# Changing a nanobody against a putative Pseudomonadota toxin

The binder covers a largely acidic surface of a putative toxin from Pseudomonadota, made up of one face of a helix, a strand bearing a tryptophan, and two aspartate-rich loops. The structures and outcomes described here all come from computer prediction, and real binding could differ.

Target: MREFPEPARQDAGYQLDKVQRGQQPDDFKPMPDIGKGVEEIRVWDDSGTYRVVYTARLADAVYVLHAFQKKTQATSQRDIDLARIRYMELMRGAK

Starting nanobody: QVQLQESGGGLVQPGGSLTLSCAASGYTFSTYFQGWFRQAPGKENEGVAAISRSGGVTTYADSVKGRFTISRDNAKDTVYLRMNSLKPEDTAIYYCASRRRSSGLSPHKDYWGQGTQVTVSS

The two are predicted to dock like this:
């Protein structure tokens, strides 16, 4: 997410802060193919569209699994797979 | 004193065209995302189109892609919706909306207009 343009990074941070406070993001999509409780925040900027895949399944934190610029209308399978790998790593280590 | 005022609605035959305008005042329009929403009788509010702060990125509902075009003129504090190939299903009250932060076609907006009626009748 540090690779986002500053306006997009600020908007994404605002939405993640809402999730940490128990609120829903303004524009999101459930991502059940990655894992239960995984969602994708959608952030726009004049430079393009950006996505932040996260989960709030762990009690004390929101965990960002993957953040990327969308290059096509569909989220690429590579980005989905990276998020899934990180989800599995997170869940395996959560005890 | 934020105001969003839609205009350009009316009665049109199927296949016809209309252009809606939304004049904004009381805030720094160019730093806000703009969007158009519609609500038909008995249906929920639907996001139709949205446009980024400078106009560089747009998005559309699947039901209107290829027929509707959103644009903005930041010098005039105005956002537009050009509607072509209109269908009876497009009949609704159309609202413009603004938000400082990105929210796409989500109805979570900071400011809303009063609406303008578009009626497409055979």

Residues are numbered sequentially along each chain, without an antibody numbering scheme. The target's helix supplies Asp11 and Tyr14, and its strand supplies Val43, Trp44 and Asp45, followed by a turn through Asp46 to Gly48. The other loop carries Asp26 and Asp27.

Every change is in the nanobody. Each variant is made from and compared with the current lead, initially the starting sequence.

## Ile51Arg/Arg53His/Ser102Arg

Problem: In CDR2, Ile51 has no steady target contact, while Arg53 forms a salt bridge with the target's Asp11 and a backbone hydrogen bond to Asp46. In CDR3, Ser102 hydrogen-bonds to the target's Asp11 and Trp44 and lies against Val43. How do these changes fare?

Solution: The variant scores below the lead and cannot be placed reliably on the target. Losing the salt bridge or crowding position 102 could each be responsible.

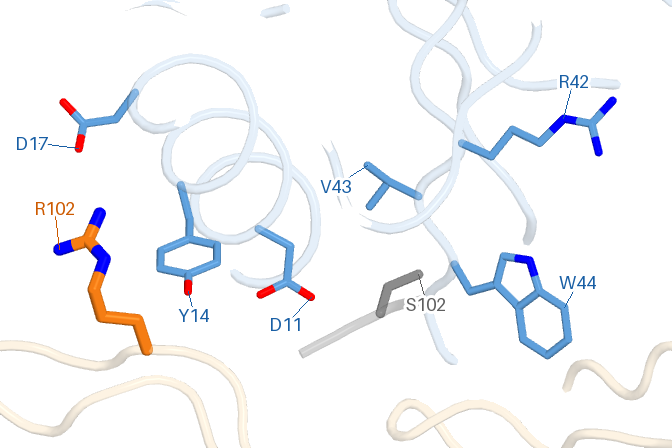
Ser102Arg laid onto the earlier design's pose near Asp11, Val43 and Trp44, with the old side chain gray, the new one orange and target residues blue. Only one of the repeated predictions is pictured each time, with dashes for its possible hydrogen bonds; the text goes by what most predictions agree on, which may be fewer bonds.

## Thr59Ala/Ser102Gly/His108Asn

Problem: Thr59 in CDR2 rests on the target's Trp44, Ser102 links Asp11 to the strand, and His108 in CDR3 touches Asp26. What do smaller residues do?

Solution: They score below the lead, with no dependable binding mode. Glycine lacks the serine hydroxyl, which may matter, though the other changes cloud the picture.

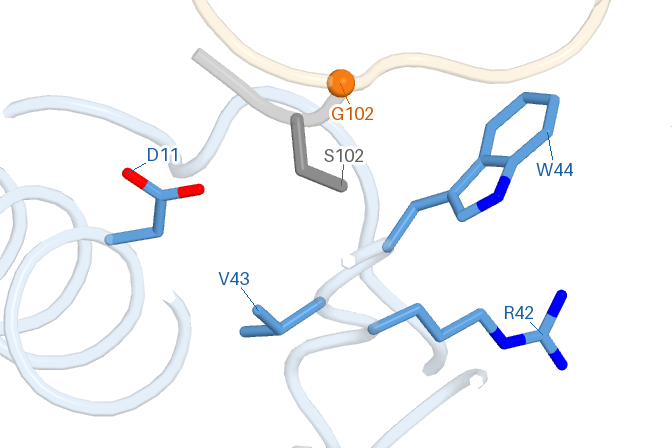
Ser102Gly beside the target's Asp11, Val43 and Trp44.

## Ile51Tyr/Ser102Arg

Problem: Ile51 makes no lasting contact, and Ser102 sits against the target's strand. What happens when both grow and Arg53 stays?

Solution: The pair scores below the lead, and its placement is uncertain. Keeping Arg53 is not enough, which casts suspicion on Arg102, although position 51 also changes both times.

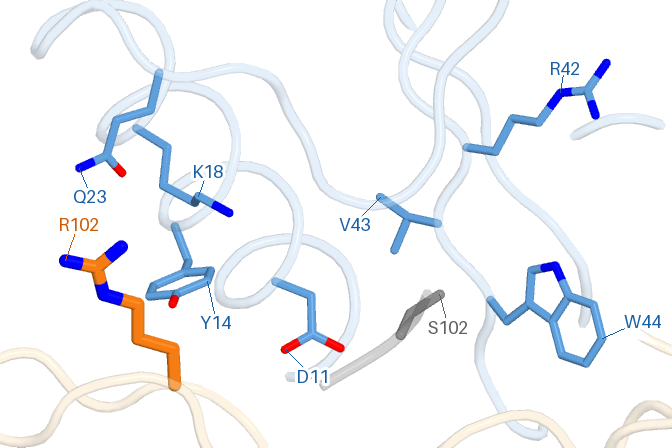
Ser102Arg laid onto the earlier design's pose near the target's Asp11, Tyr14 and Trp44.

## Leu105Ile/His108Ser

Problem: In CDR3, Leu105 grazes the target's Asp27 and His108 leans on Asp26. How does this pair compare?

Solution: It scores below the lead, and no clear pose emerges. Serine may be too short to reach Asp26, or isoleucine's branching may reshape CDR3.

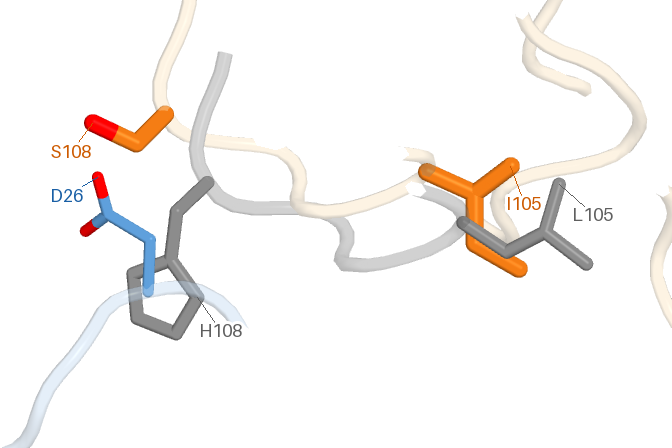
His108Ser and Leu105Ile with the target's Asp26.

## Val57Ala/Arg99Lys/His108Asn

Problem: Val57 in CDR2 touches the target's Trp44, Asp46 and Gly48. In CDR3, Arg99 forms a salt bridge with Asp26, which His108 also contacts. What is the net effect?

Solution: The variant scores about level with the lead and is set aside. Ala57 keeps only Trp44 and Lys99 loses the salt bridge, but Asn108 hydrogen-bonds to Asp26, perhaps compensating.

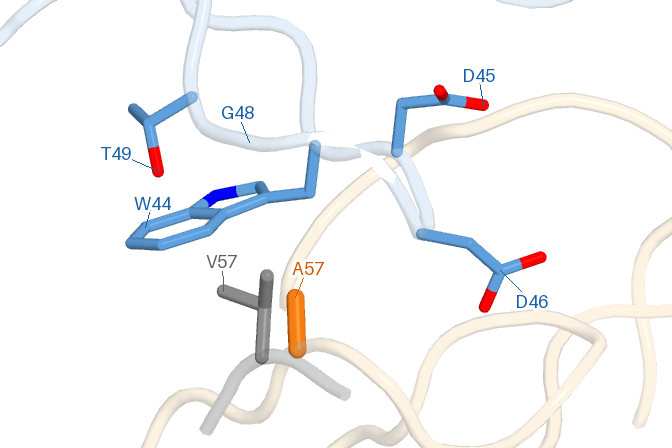
Val57Ala near the target's Trp44, Asp46 and Gly48.

## Ser54Thr/Gly56Ser

Problem: In CDR2, Ser54 hydrogen-bonds to the target's Asp46 through both backbone and side chain, while Gly56 only brushes it. What does a little more bulk do?

Solution: It scores below the lead, leaving the pose unresolved. Threonine branches close to the backbone and may distort this turn, but Ser56 could also contribute.

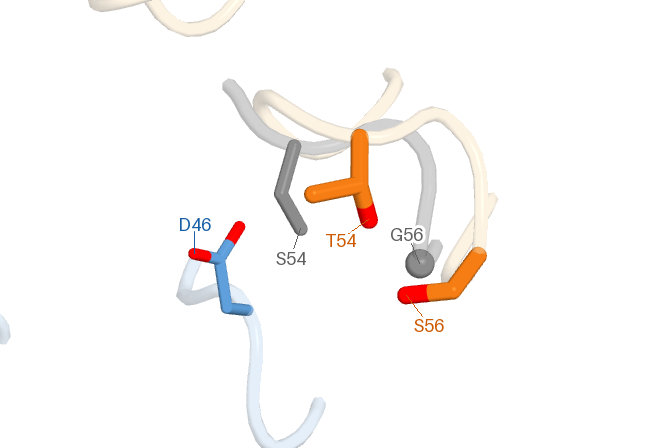
Ser54Thr and Gly56Ser beside the target's Asp46.

## Ser54Lys

Problem: Ser54 offers its hydroxyl to the target's Asp46. How does a long, positive side chain compare?

Solution: Lysine scores above serine, and this variant becomes the lead. Lys54 keeps the backbone hydrogen bond and lies along Asp46. The backbones of Gly55 and Gly56 now bond to that aspartate too, while Arg53's lets go. The turn probably cradles the carboxylate better, and positive charge may help even without a salt bridge.

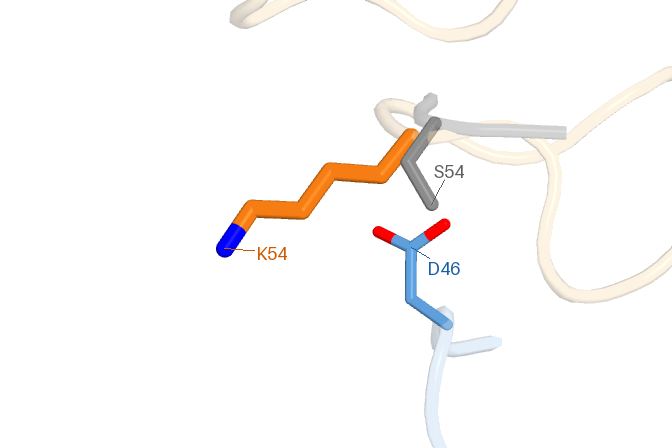
Ser54Lys beside the target's Asp46.

## Pro107Ile

Problem: Pro107 in CDR3 has no steady target contact. Does replacing its rigid ring matter?

Solution: The variant scores about the same as the lead and is not kept. Isoleucine also stays clear of the target.

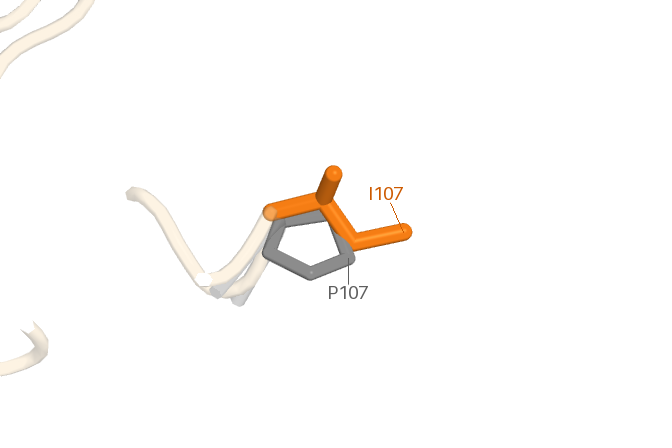
Pro107Ile, with no target residue close enough to be drawn.

## Val57Thr/Pro107Ile

Problem: Val57 meets the target's Trp44, Asp46 and Gly48, while Pro107 stands apart. What follows when threonine at 57 accompanies isoleucine at 107?

Solution: The pair scores above the lead, and both changes carry forward. Thr57 hydrogen-bonds to the backbone of the target's Asp45 and touches Gly48, while Ile107 still makes no steady contact. Since Pro107Ile alone is neutral, the gain probably comes from threonine, which adds a hydroxyl to a valine-like shape.

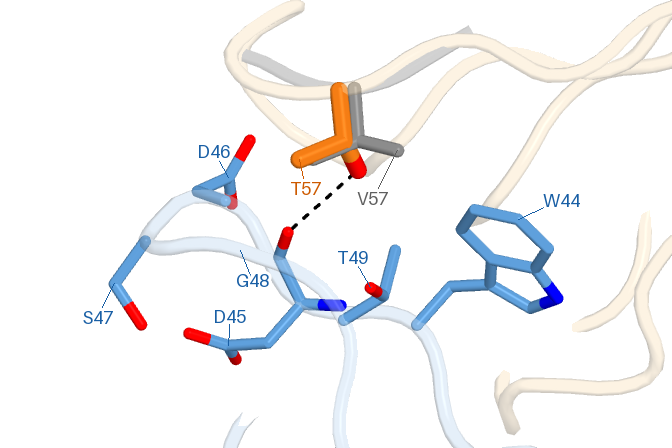
Val57Thr beside the target's Trp44, Asp45 and Gly48.

## Arg53Tyr/Ser102Trp/Ser103His

Problem: Arg53 pairs with the target's Asp11, Ser102 bonds to Asp11 and Trp44, and Ser103 touches Asp26. How do aromatic rings fare here?

Solution: They score far below the lead, with no trustworthy pose. Tyrosine cannot form the salt bridge, and the rings probably crowd the spot where CDR3 meets the strand.

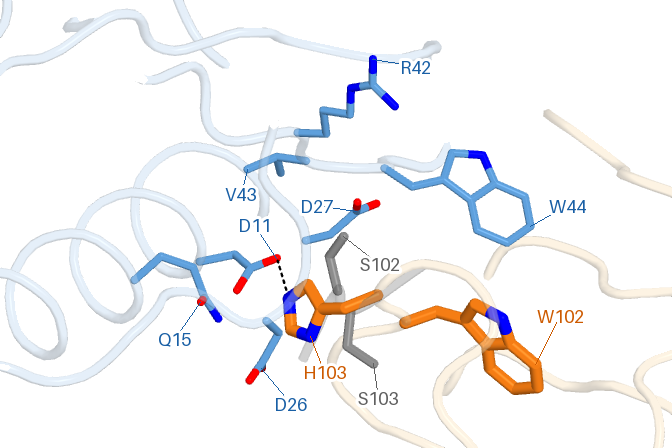
Ser102Trp and Ser103His among the target's Asp11, Asp26 and Trp44.

## Thr59Trp/Ser103Gly/Lys109Trp

Problem: Thr59 contacts the target's Trp44, Ser103 contacts Asp26, and Lys109 in CDR3 has no steady partner. What do two tryptophans and a glycine bring?

Solution: The variant scores above the lead and replaces it. Trp59 stays on Trp44, Gly103 only skims Asp27 and Trp44, and Trp109 makes no steady contact. Nearby, the Gly104 backbone now bonds to the target's Asp27, and Ile107 reaches Asp26. Glycine may let CDR3 settle against this acidic loop, though no change is tested alone.

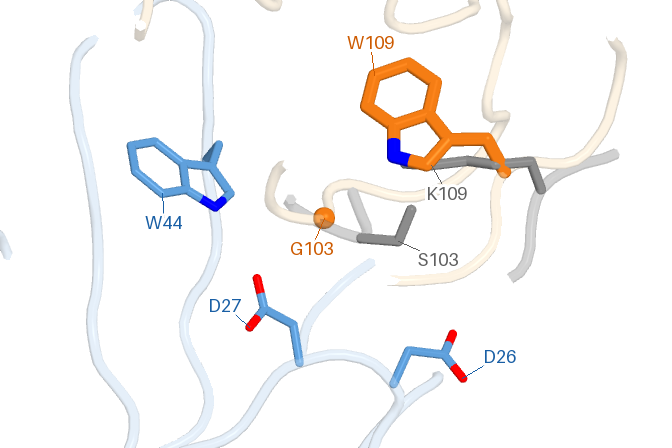
Ser103Gly and Lys109Trp, with the target's Asp26, Asp27 and Trp44.

## Thr57Ser/Ser102Thr/Gly103Ser

Problem: Thr57 hydrogen-bonds to the target's backbone at Asp45, Asp46 and Gly48. Ser102 bonds to Asp11 and Trp44, and Gly103 lightly meets Asp27 and Trp44. How do these modest swaps compare?

Solution: They score far below the lead, and the binder finds no convincing position. Earlier leads tolerate Ser103, so suspicion falls more on the methyl group added at 102 or lost at 57.

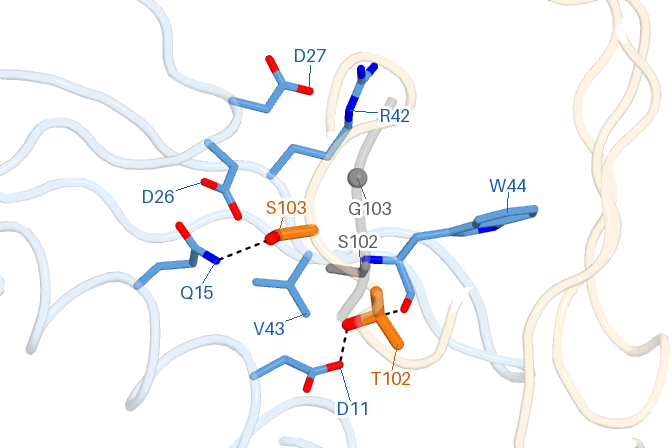
Ser102Thr and Gly103Ser near the target's Asp11, Asp27 and Trp44.

## Ser52Ala/Trp59Thr

Problem: Ser52 in CDR2 hydrogen-bonds to the target's Asp46, and Trp59 lies on Trp44. What happens when one loses its hydroxyl and the other returns to threonine?

Solution: This pair scores above the lead and takes its place. Ala52 nestles against the target's Trp44, Asp45 and Asp46. Thr59 keeps its Trp44 contact, and the binder's Ala50 and Thr57 join it. Smaller side chains seem to let CDR2 close around the indole ring, though the credit cannot be divided.

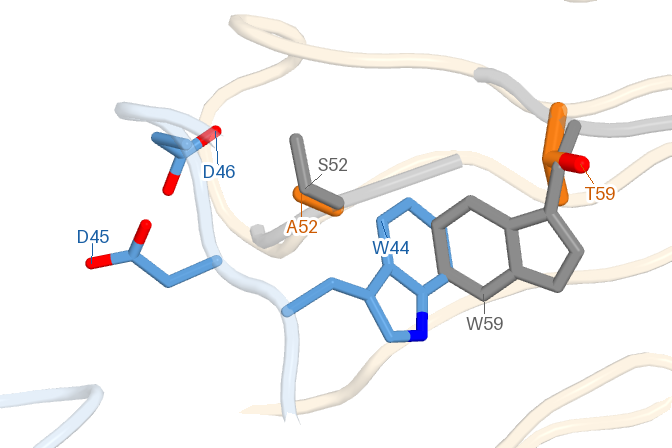
Ser52Ala and Trp59Thr near the target's Trp44, Asp45 and Asp46.

## Ala52Met/Gly56Lys

Problem: Ala52 touches the target's Trp44, Asp45 and Asp46, and the Gly56 backbone bonds to Asp46. What do longer side chains do?

Solution: The variant scores below the lead. Both new residues keep those contacts, and Lys56 also lies against Asp46, but Ala50, Thr57 and Ser102 no longer press on Trp44. Methionine may be wedging them away.

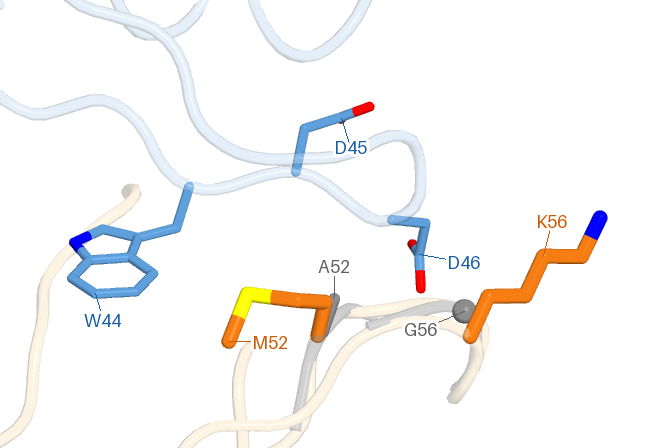
Ala52Met and Gly56Lys near the target's Trp44, Asp45 and Asp46.

## Ala50Lys/Thr57Asn/Ile107Leu

Problem: Ala50 in CDR2 touches the target's Trp44. Thr57 touches Trp44 and Asp46 and bonds to the Asp45 backbone, while Ile107 spans Asp26 and Asp27. How does this trio compare?

Solution: It scores below the lead. Lys50 and Asn57 preserve their predecessors' contacts, but Leu107 loses Asp27. Thr59 leaves Trp44, and the backbone bonds from Gly103 to Trp44 and Gly104 to Asp27 disappear. Bulk at 50 or the altered branching at 107 may shift CDR3.

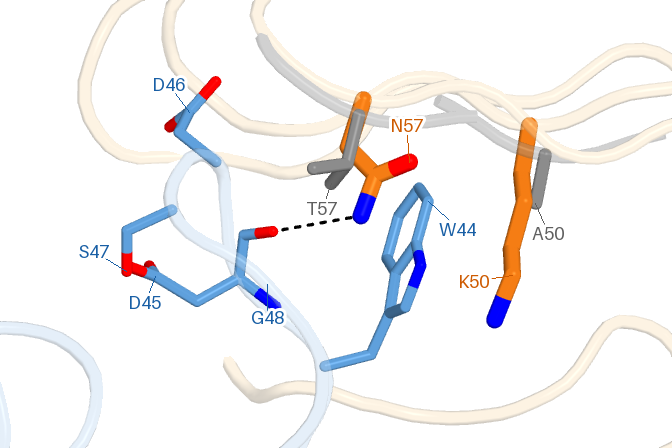
Thr57Asn and Ala50Lys near the target's Trp44, Asp45 and Asp46.

## Phe33Leu

Problem: Phe33 in CDR1 lies against the target's Trp44. How does an aliphatic side chain compare?

Solution: Leucine scores far below phenylalanine. It still touches Trp44, and Thr57 and Ser102 even gain hydrogen bonds, so the contacts alone do not explain the drop. A broad aromatic ring probably fits the indole better.

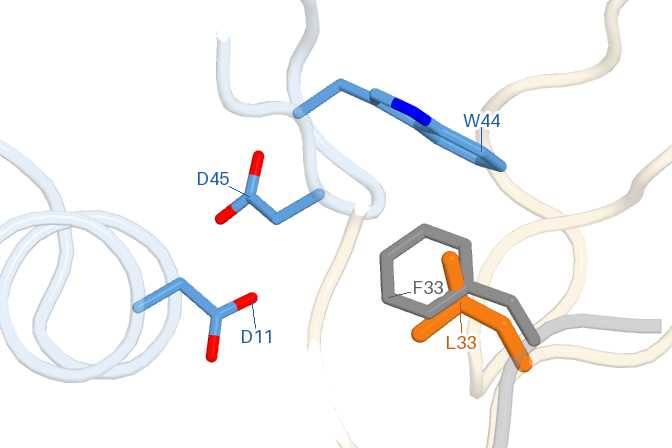
Phe33Leu with the target's Asp11, Trp44 and Asp45.

## Lys54His/Gly56Asn

Problem: Lys54 and Gly56 both bond to the target's Asp46 through their backbones, and the lysine also lies alongside it. What do histidine and asparagine do?

Solution: They score on a par with the lead and are not adopted. Both keep the backbone bonds and touch Asp46, suggesting that the turn's shape matters more than lysine's charge.

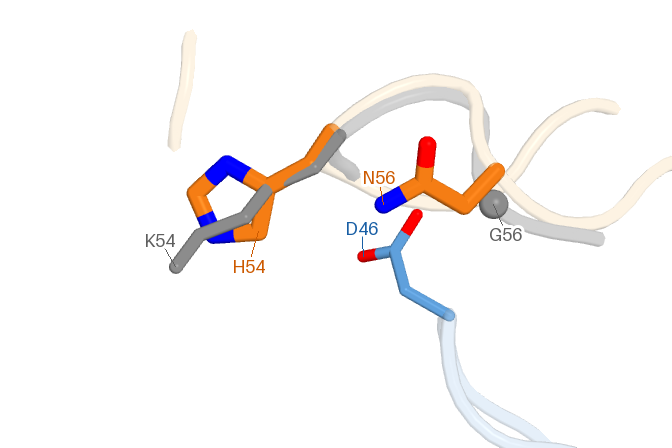
Lys54His and Gly56Asn around the target's Asp46.

## Gln34Met

Problem: Gln34 in CDR1 neighbours Phe33 but has no steady target contact. Does methionine make a difference?

Solution: The variant scores roughly even with the lead, which stands. Met34 likewise stays out of the interface.

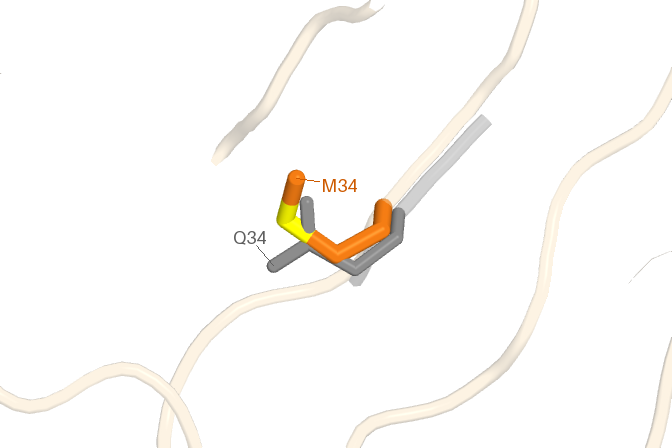
Gln34Met, with no target residue near enough to be drawn.

## The resulting design

The best design overall is the lead established by Ser52Ala/Trp59Thr. It carries Ser52Ala/Ser54Lys/Val57Thr/Ser103Gly/Pro107Ile/Lys109Trp relative to the start, scores far above it, and has a confidently predicted interface.

Final nanobody: QVQLQESGGGLVQPGGSLTLSCAASGYTFSTYFQGWFRQAPGKENEGVAAIARKGGTTTYADSVKGRFTISRDNAKDTVYLRMNSLKPEDTAIYYCASRRRSGGLSIHWDYWGQGTQVTVSS

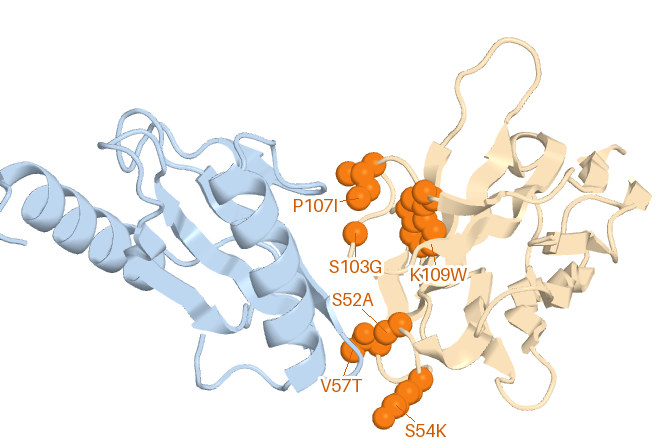
The final complex, with the target pale blue, the binder pale orange and side chains that differ from the start as orange spheres.

## What this target wants from a binder

Around the target's Trp44, the predictions favor an aromatic ring at binder position 33 and small neighbours: Ala50, Ala52, Thr57 and Thr59. The hydroxyl of Thr57 also suits the exposed backbone of Asp45.

At the target's Asp46, they favor backbone hydrogen bonds from binder positions 54 to 56, with lysine at 54 and glycines following, although His54 with Asn56 does about as well. Arg53 and Arg101 supply positive charge to the target's Asp11. Arg99 does the same for Asp26, though it appears more replaceable.

In CDR3, the favored arrangement has serine at 102 bonding to the target's Asp11 and Trp44, flexible Gly103 and Gly104 offering their backbones to Trp44 and Asp27, and Ile107 lying over Asp26 and Asp27.

The predictions argue most directly against leucine at 33. They also disfavor long side chains at 50 and 52 and replacing Arg53 or Ser102, though those changes are only seen in combination with others.